# Minibinder variants against the gacM Rho-GAP domain

The target is the Rho-GAP domain of Rho GTPase-activating protein gacM from Dictyostelium discoideum. Its site is largely helical, mixing aromatic and aliphatic side chains with some charged ones, and takes in neighbouring loops.

Target sequence: QPINPNTEFGSSILNKFSKYLLNKGFNTEGIFKPHPELDNEIQNVKKNLIKDLSIGDMEQASLSTLTQNPLVIGEIMKQYLALLPEPLFSYQLYDSFLLTHSILSPTDRIWAYRFLLLYLPVGFRGAIKSVLGLLSRVHQCSESSKMNSESLAKIFSPVFLRPAEDMYYMKSDQSTLEEIVKLWIEEFDMIS

The starting design is an 81-residue minibinder with three helices: MTLKELEEKHPDLPENKELKEAHNRVIASYKAAYRYYEEINSPAEEPSEEDLRELQRLADEVIDAFAEWARLHREAVRKAQ

Backbone model:
Amino acid sequence: QPINPNTEFGSSILNKFSKYLLNKGFNTEGIFKPHPELDNEIQNVKKNLIKDLSIGDMEQASLSTLTQNPLVIGEIMKQYLALLPEPLFSYQLYDSFLLTHSILSPTDRIWAYRFLLLYLPVGFRGAIKSVLGLLSRVHQCSESSKMNSESLAKIFSPVFLRPAEDMYYMKSDQSTLEEIVKLWIEEFDMIS
Amino acid sequence: MTLKELEEKHPDLPENKELKEAHNRVIASYKAAYRYYEEINSPAEEPSEEDLRELQRLADEVIDAFAEWARLHREAVRKAQ
Repeated sequence: QPINPNTEFGSSILNKFSKYLLNKGFNTEGIFKPHPELDNEIQNVKKNLIKDLSIGDMEQASLSTLTQNPLVIGEIMKQYLALLPEPLFSYQLYDSFLLTHSILSPTDRIWAYRFLLLYLPVGFRGAIKSVLGLLSRVHQCSESSKMNSESLAKIFSPVFLRPAEDMYYMKSDQSTLEEIVKLWIEEFDMIS
Repeated sequence: MTLKELEEKHPDLPENKELKEAHNRVIASYKAAYRYYEEINSPAEEPSEEDLRELQRLADEVIDAFAEWARLHREAVRKAQ
């Protein structure tokens, strides 16, 4: 089932991915990049994870018993996030995030982003904290991971910020959306 | 097209003044809402029902200010095309 940011269950599975990768993966070279040589292991781990979740014991489902390879968990996390029905910054606030990026004063911009985070429902905030806490750590260890904030923003910007097809929005270049997400990765400690 | 780009390319649009005023309203409303949140979010005391209602009113004002800013920006971009 796609994560619902307003449900405790969705936050729990993202917390498991994040905790696994904060323990092992944040400094692994190539985390979040494609690894087609791992496709069979990825499918096996997904199958076993779904099986574990179907018997209802989220607390006993241990990712480390399913795999010791953090690249596998990184890919599964990416795939899970790609299935979310709404970006983590929400459709409602899309224009707000774009306009906030145009604020020239860095201090005012941080205040505005802090408010946007506060305004989001608790489920959205929980998911954002799980994902950006991890991405910030990966960025901080970019010498080892080879994944800096720019690379992460290119991969993850659609998870955070995209327009809905059935709503009217301000036009923006993809590079601007990536710059916003890059800033959030780099400054998450100050924003959260 | 950003506000900066719009002002640089179309400095004579009457909407530029309204956009600057809407932008300033957004900034002021953010600061008011977040400062109020910090005042009521004390470890020693839980916020009262009245405190939460006022925070909600301030938050709604921020969202209204954003909506107006976005509307004006879309209209100004449309006219500049």

Structures and binding outcomes here all come from computation, not from experiment. Target residues are always marked as such; all others belong to the binder.

## The contact face of helices 2 and 3

Round 1 changes Lys31 to Ala, Ala33 to Met and Asp60 to Ala, and the variant is predicted to bind worse than the starting design. Beforehand, on helix 2, Lys31 forms a salt bridge with target Asp108 and Ala33 rests against target Phe115, while Asp60 on helix 3 grazes target Tyr119. The variant cannot be placed reliably, so a lost charge pair and crowding by methionine are only possible explanations.

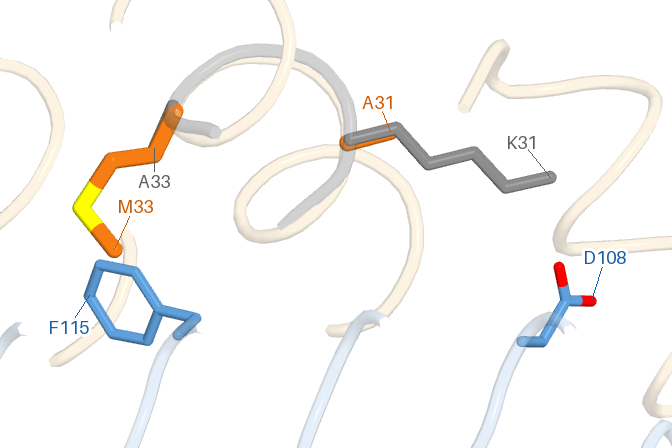
Ala33 to Met and Lys31 to Ala, overlaid on the earlier pose, with old side chains gray, new ones orange, and target Asp108 and Phe115 blue. Dashes in these pictures mark polar contacts in a single prediction; some don't hold up in repeat predictions, and the text doesn't count them.

Round 2 changes Glu7 to Met, Ile27 to Val and Ala70 to Gly. Predicted binding is greatly improved, and this variant becomes the current lead. Position 27 on helix 2 shifts from target Ile103 to target Asp108, position 70 on helix 3 eases off target Asp95, and position 7 has no lasting contact either way. Elsewhere, His73 leaves target Met170, while Thr2 meets target His101 and Leu3 engages target Ser102 and Leu104. Smaller side chains may let the binder settle differently, but no single edit can take the credit.

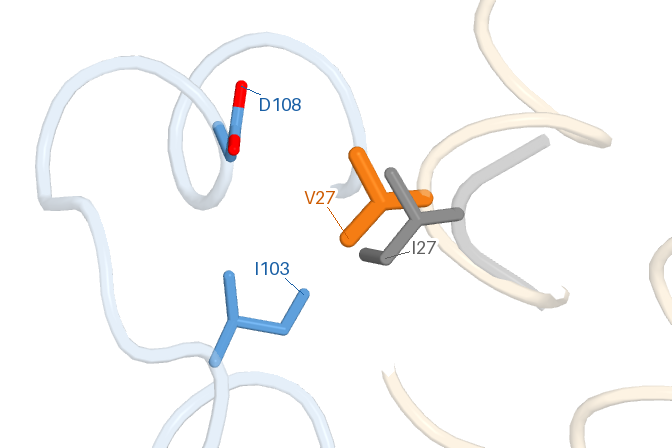
Ile27 to Val, with target Ile103 and Asp108.

Round 3, Lys31 to Met with Ala59 to Ile, is expected to give a much weaker binder than the current lead. Methionine cannot keep the salt bridge to target Asp108, and isoleucine adds bulk where Ala59 on helix 3 lies against target Phe115 and Tyr119. Either could matter, and no dependable model of the complex emerges.

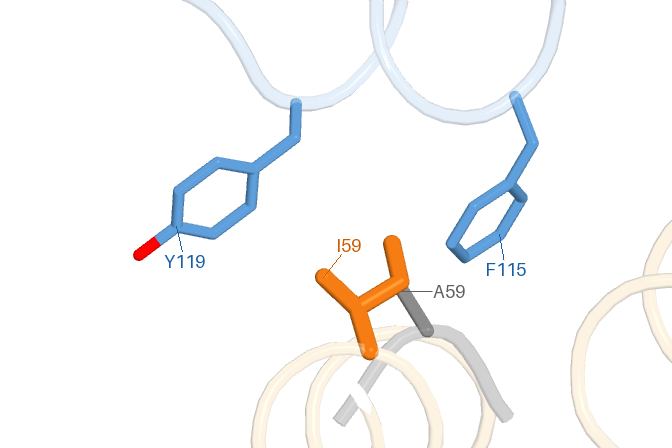
Ala59 to Ile, with target Phe115 and Tyr119.

Round 4 combines Tyr37 to Ser, Gly70 to Ser and Arg74 to Asn, and predicted binding is sharply reduced. In the current lead, Tyr37 on helix 2 leans on target Leu118, Gly70 skims target Asp95 and Leu99, and Arg74 on helix 3 pairs with target Asp95. The variant's placement is uncertain, but losing an aromatic ring and a charge pair is plausibly costly.

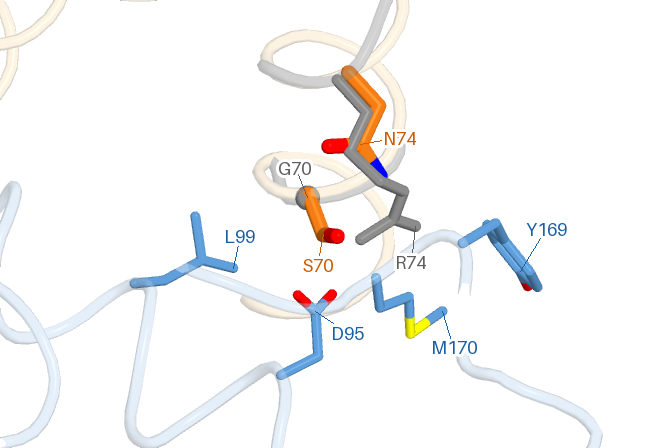
Arg74 to Asn and Gly70 to Ser, overlaid on the earlier pose, with target Asp95, Leu99, Tyr169 and Met170.

In round 5, Lys20 to Leu and Asn41 to Thr give a variant that is predicted to bind better, and both edits carry forward. Both sit on helix 2, at the margins of the interface. Position 20 brushes target Leu104 before and after, and Thr41 gains a faint contact with target Pro5. Thr2 loses its packing against target His101, as does Tyr30 against target Asp108. These contacts do not readily explain the gain.

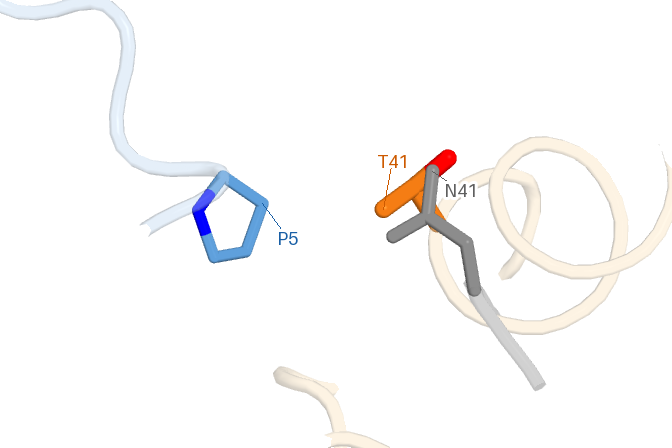
Asn41 to Thr, with target Pro5.

## Around target Phe115

Round 6 changes only Val62 to Ala. The result is expected to be a stronger binder and becomes the current lead. This helix 3 position touches target Phe115 with either side chain, so the contacts show no clear cause. Alanine may simply leave the ring more room while keeping a nonpolar surface against it.

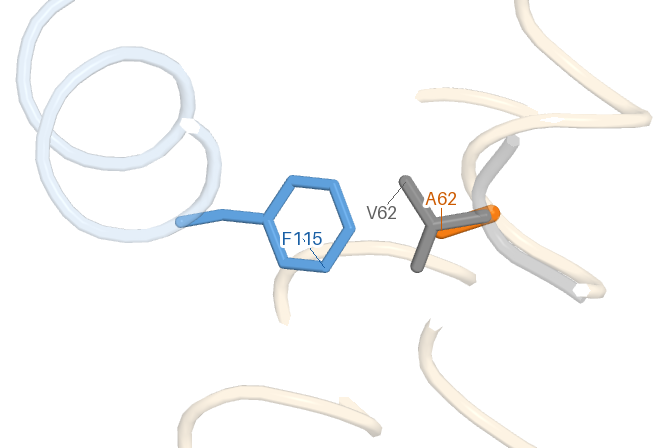
Val62 to Ala, with target Phe115.

With Ala33 to Ile in round 7, the design is predicted to bind far worse. Isoleucine still meets target Phe115, but Leu3 separates from target Leu104, Tyr30 from target Ile103, and Lys31 from target Trp111. Such scattered losses suggest that the branched side chain props the binder away from the surface, a reading that also fits methionine in round 1.

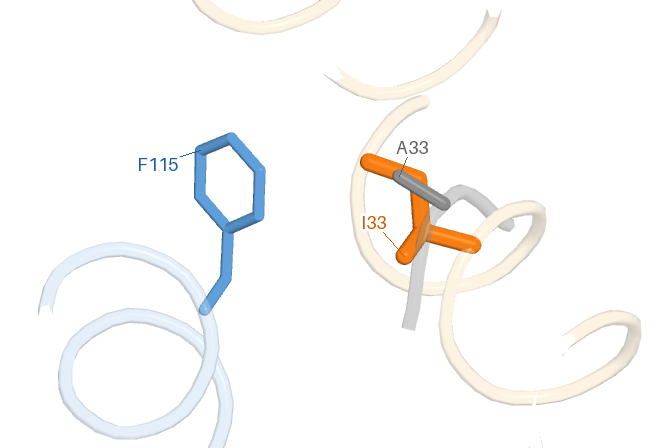
Ala33 to Ile, with target Phe115.

## The flanking loops and the surface between them

Round 8 brings Lys4 to Arg, His23 to Arg and Thr41 to Ile, and predicted binding is greatly reduced. His23 on helix 2 lies against target Ile103 and Leu104 and hydrogen-bonds to the latter's backbone. Arg23 keeps target Ile103 but bonds to the backbone of target Ser102, and Leu3 loses its own bond to that serine. Arg4 makes only a glancing contact, and Ile41 sits more fully on target Pro5. Disruption around the target's Ile103 loop is a plausible cause, though no edit is isolated.

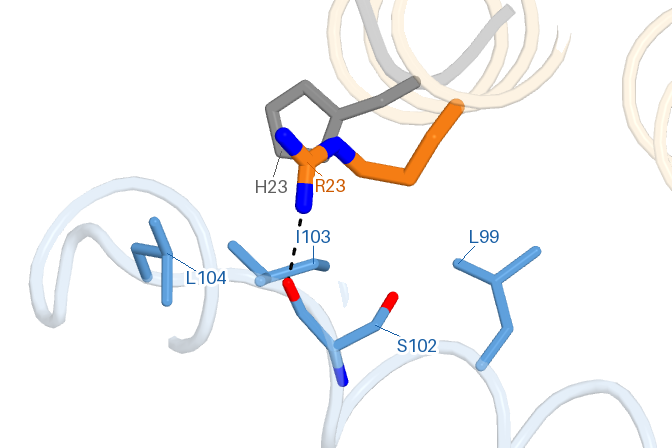
His23 to Arg, with target Leu99, Ser102, Ile103 and Leu104.

Round 9 pairs Leu55 to His with Ile63 to Ala, for what is expected to be a far weaker binder. Both edits strip nonpolar contact from helix 3. Position 55 lets go of target Ile3, and where Ile63 covers target Phe115 and Tyr119, alanine scarcely reaches the tyrosine. Leu3 and His23 also lose hold of target Leu104.

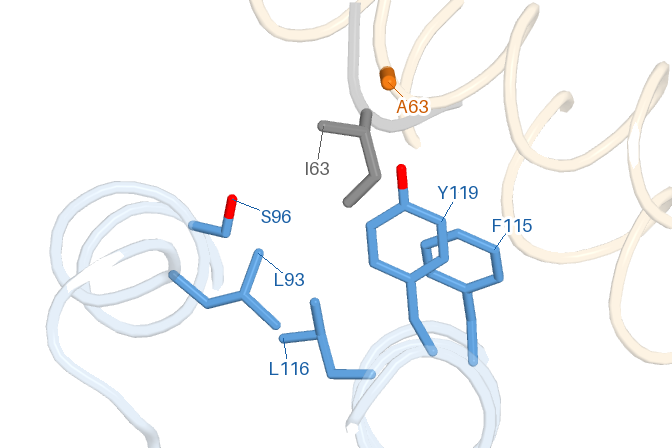
Ile63 to Ala, with target Leu93, Ser96, Phe115, Leu116 and Tyr119.

Round 10 changes Glu46 to Leu, and predicted binding is essentially unchanged, so the current lead stays. This loop glutamate only grazes target Asn6, and leucine finds no consistent partner. The position appears too peripheral for a hydrophobic side chain to help.

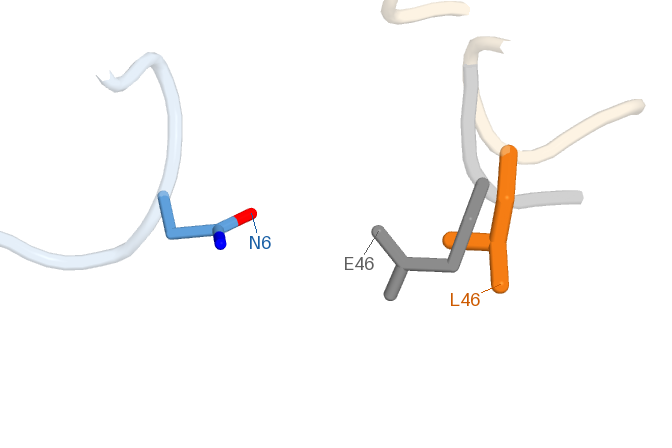
Glu46 to Leu, with target Asn6.

## The aromatic patch and its neighbours

Round 11, Tyr30 to Thr, is predicted to bind about as well as the current lead and is not kept. From helix 2, tyrosine touches target Ile103, Trp111, Ala112 and Phe115 and hydrogen-bonds to the backbone of target Asp108. Threonine retains only target Ala112 and Phe115, and Asp60 loses its hydrogen bond to target Tyr119. New contacts may compensate, including Val27 with target Ile103 and Ala59 with target Ile3. A well-connected residue is not necessarily indispensable.

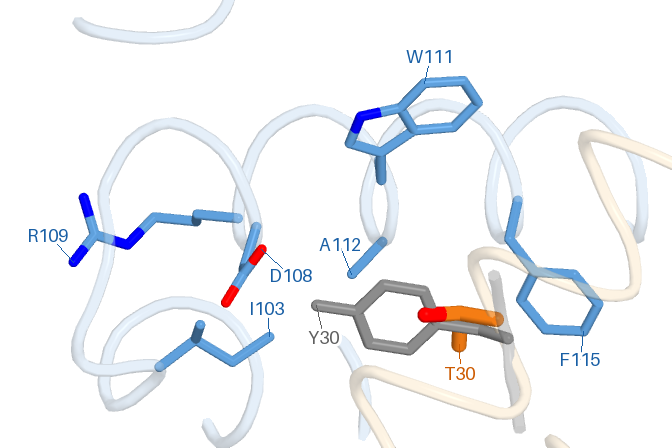
Tyr30 to Thr, with target Ile103, Asp108, Trp111, Ala112 and Phe115.

After Ala59 to Glu in round 12, predicted binding is strongly reduced. Glutamate lies against target Phe115 and Tyr119 just as alanine does, while Tyr30 loses its links to target Ile103, Asp108 and Trp111. The likely difficulty is fitting a larger, charged group against aromatic rings, where it would shed water without gaining an opposite charge.

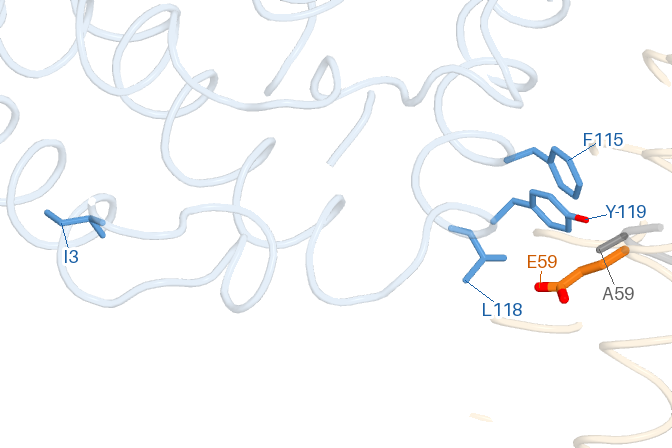
Ala59 to Glu, with target Ile3, Phe115, Leu118 and Tyr119.

Round 13 changes Tyr37 to Val, Glu46 to Pro and Ala59 to Gly, and the variant is predicted to bind much worse. It has no trustworthy bound arrangement, so its contacts are unknown. Valine may fall short of target Pro5 and Leu118, which Tyr37 reaches, and proline restricts the loop. Glycine removes the methyl group facing target Phe115 and Tyr119 and tends to destabilize helices.

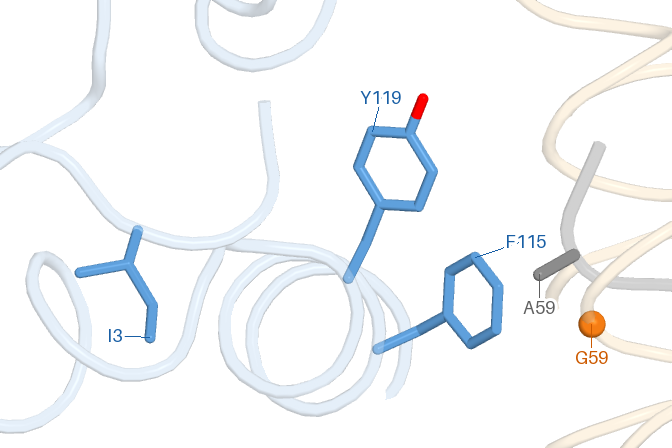
Ala59 to Gly, with target Ile3, Phe115 and Tyr119.

Leu3 to Val and Ile63 to Glu, in round 14, yield what is expected to be a much weaker binder. On helix 1, Val3 touches target Ser102 and Leu104 but lacks the backbone hydrogen bond that Leu3 makes to the serine. Glu63 keeps target Tyr119 and loses target Phe115, suggesting that a carboxylate suits this patch poorly, although either edit could contribute.

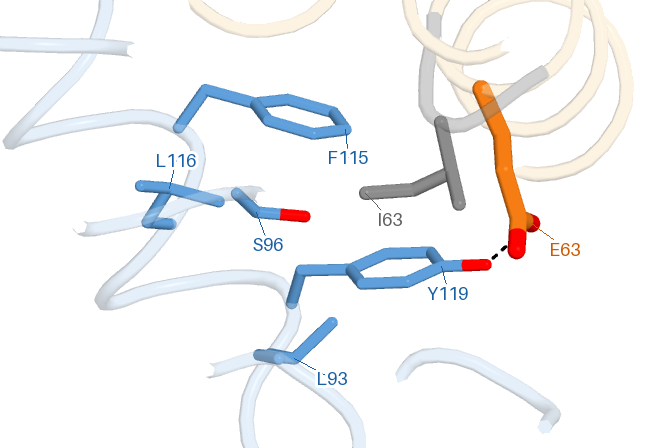
Ile63 to Glu, with target Leu93, Ser96, Phe115, Leu116 and Tyr119.

Round 15 changes Trp69 to Ile alone, and predicted binding is greatly reduced. From helix 3, tryptophan spans target Leu99, Ser102 and Ile103, whereas isoleucine reaches only the leucine. The hydrogen bonds from Leu3 to target Ser102 and from His23 to target Leu104 also disappear. The broad ring seems to support this whole region in a way that a smaller hydrophobic group cannot.

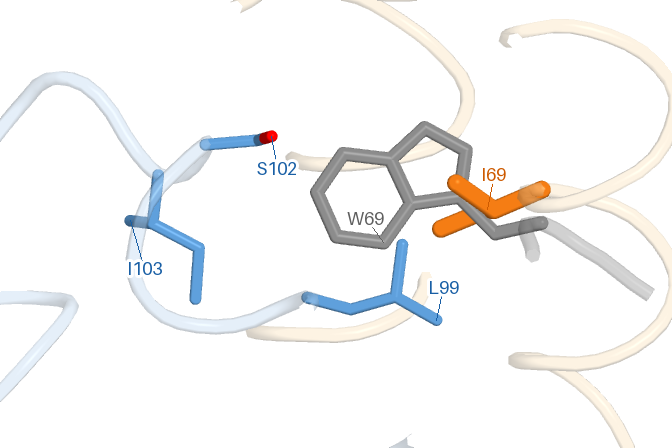
Trp69 to Ile, with target Leu99, Ser102 and Ile103.

In round 16, a variant with Leu3 to Gln and Ile63 to Gln is predicted to bind far worse. Gln3 only skims target Ser102, giving up both the backbone bond and the contact with target Leu104. Gln63 holds target Tyr119 but not target Phe115. Even uncharged polar groups appear to be poor substitutes at one or both positions.

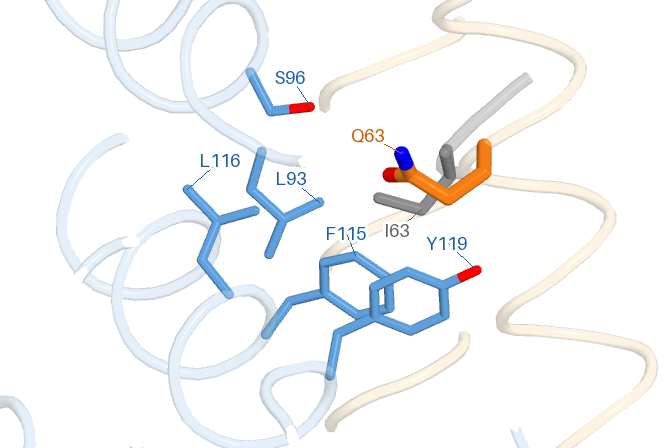
Ile63 to Gln, with target Leu93, Ser96, Phe115, Leu116 and Tyr119.

Round 17 changes only Ile63 to Lys, and the design is expected to be a weaker binder. Lysine reaches target Leu93 and Tyr119, perhaps through its long hydrocarbon stem, but leaves target Phe115. Every replacement tried at position 63 loses that ring, which suggests that the contact is much of isoleucine's value.

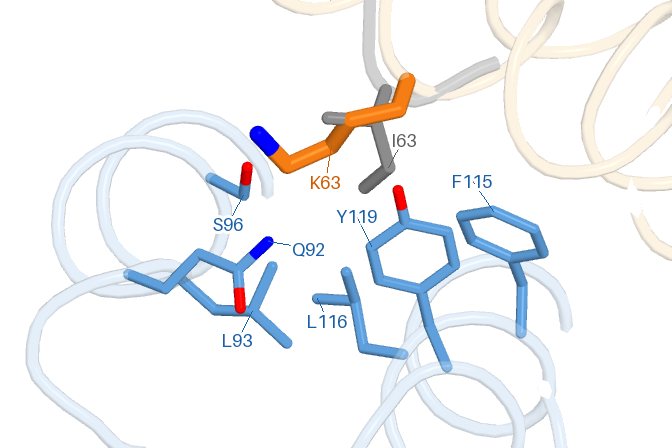
Ile63 to Lys, with target Gln92, Leu93, Ser96, Phe115, Leu116 and Tyr119.

## The whole interface

The best design overall comes from round 6 and is predicted to bind far better than the start, with a confidently modelled interface. It carries Glu7 to Met, Lys20 to Leu, Ile27 to Val, Asn41 to Thr, Val62 to Ala and Ala70 to Gly.

Final sequence: MTLKELMEKHPDLPENKELLEAHNRVVASYKAAYRYYEEITSPAEEPSEEDLRELQRLADEAIDAFAEWGRLHREAVRKAQ

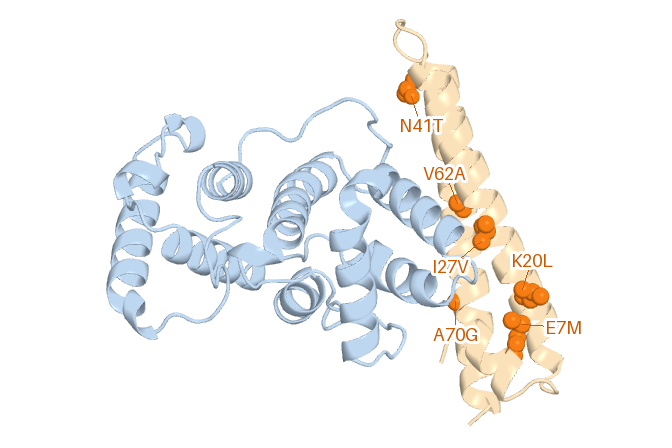
The final complex, with the target pale blue, the binder pale orange, and side chains that differ from the start as orange spheres.

The predictions favor a close nonpolar fit around target Phe115 and Tyr119, with small alanines at binder positions 33, 59 and 62 and isoleucine at 63. Along target Leu99 to Leu104, they favor a broad aromatic ring at 69, together with the packing and hydrogen bonds of Leu3 and His23. Support for those latter residues comes only from combined edits, as it does for a positive Lys31 opposite target Asp108, an aromatic Tyr37 and a nonpolar Leu55. Tyr34 and Phe66 also line the interface but are untested, while position 30 tolerates threonine and position 46 leucine. The predictions argue against extra bulk at 33 or 59, charge at 59 or 63, and a smaller side chain at 69.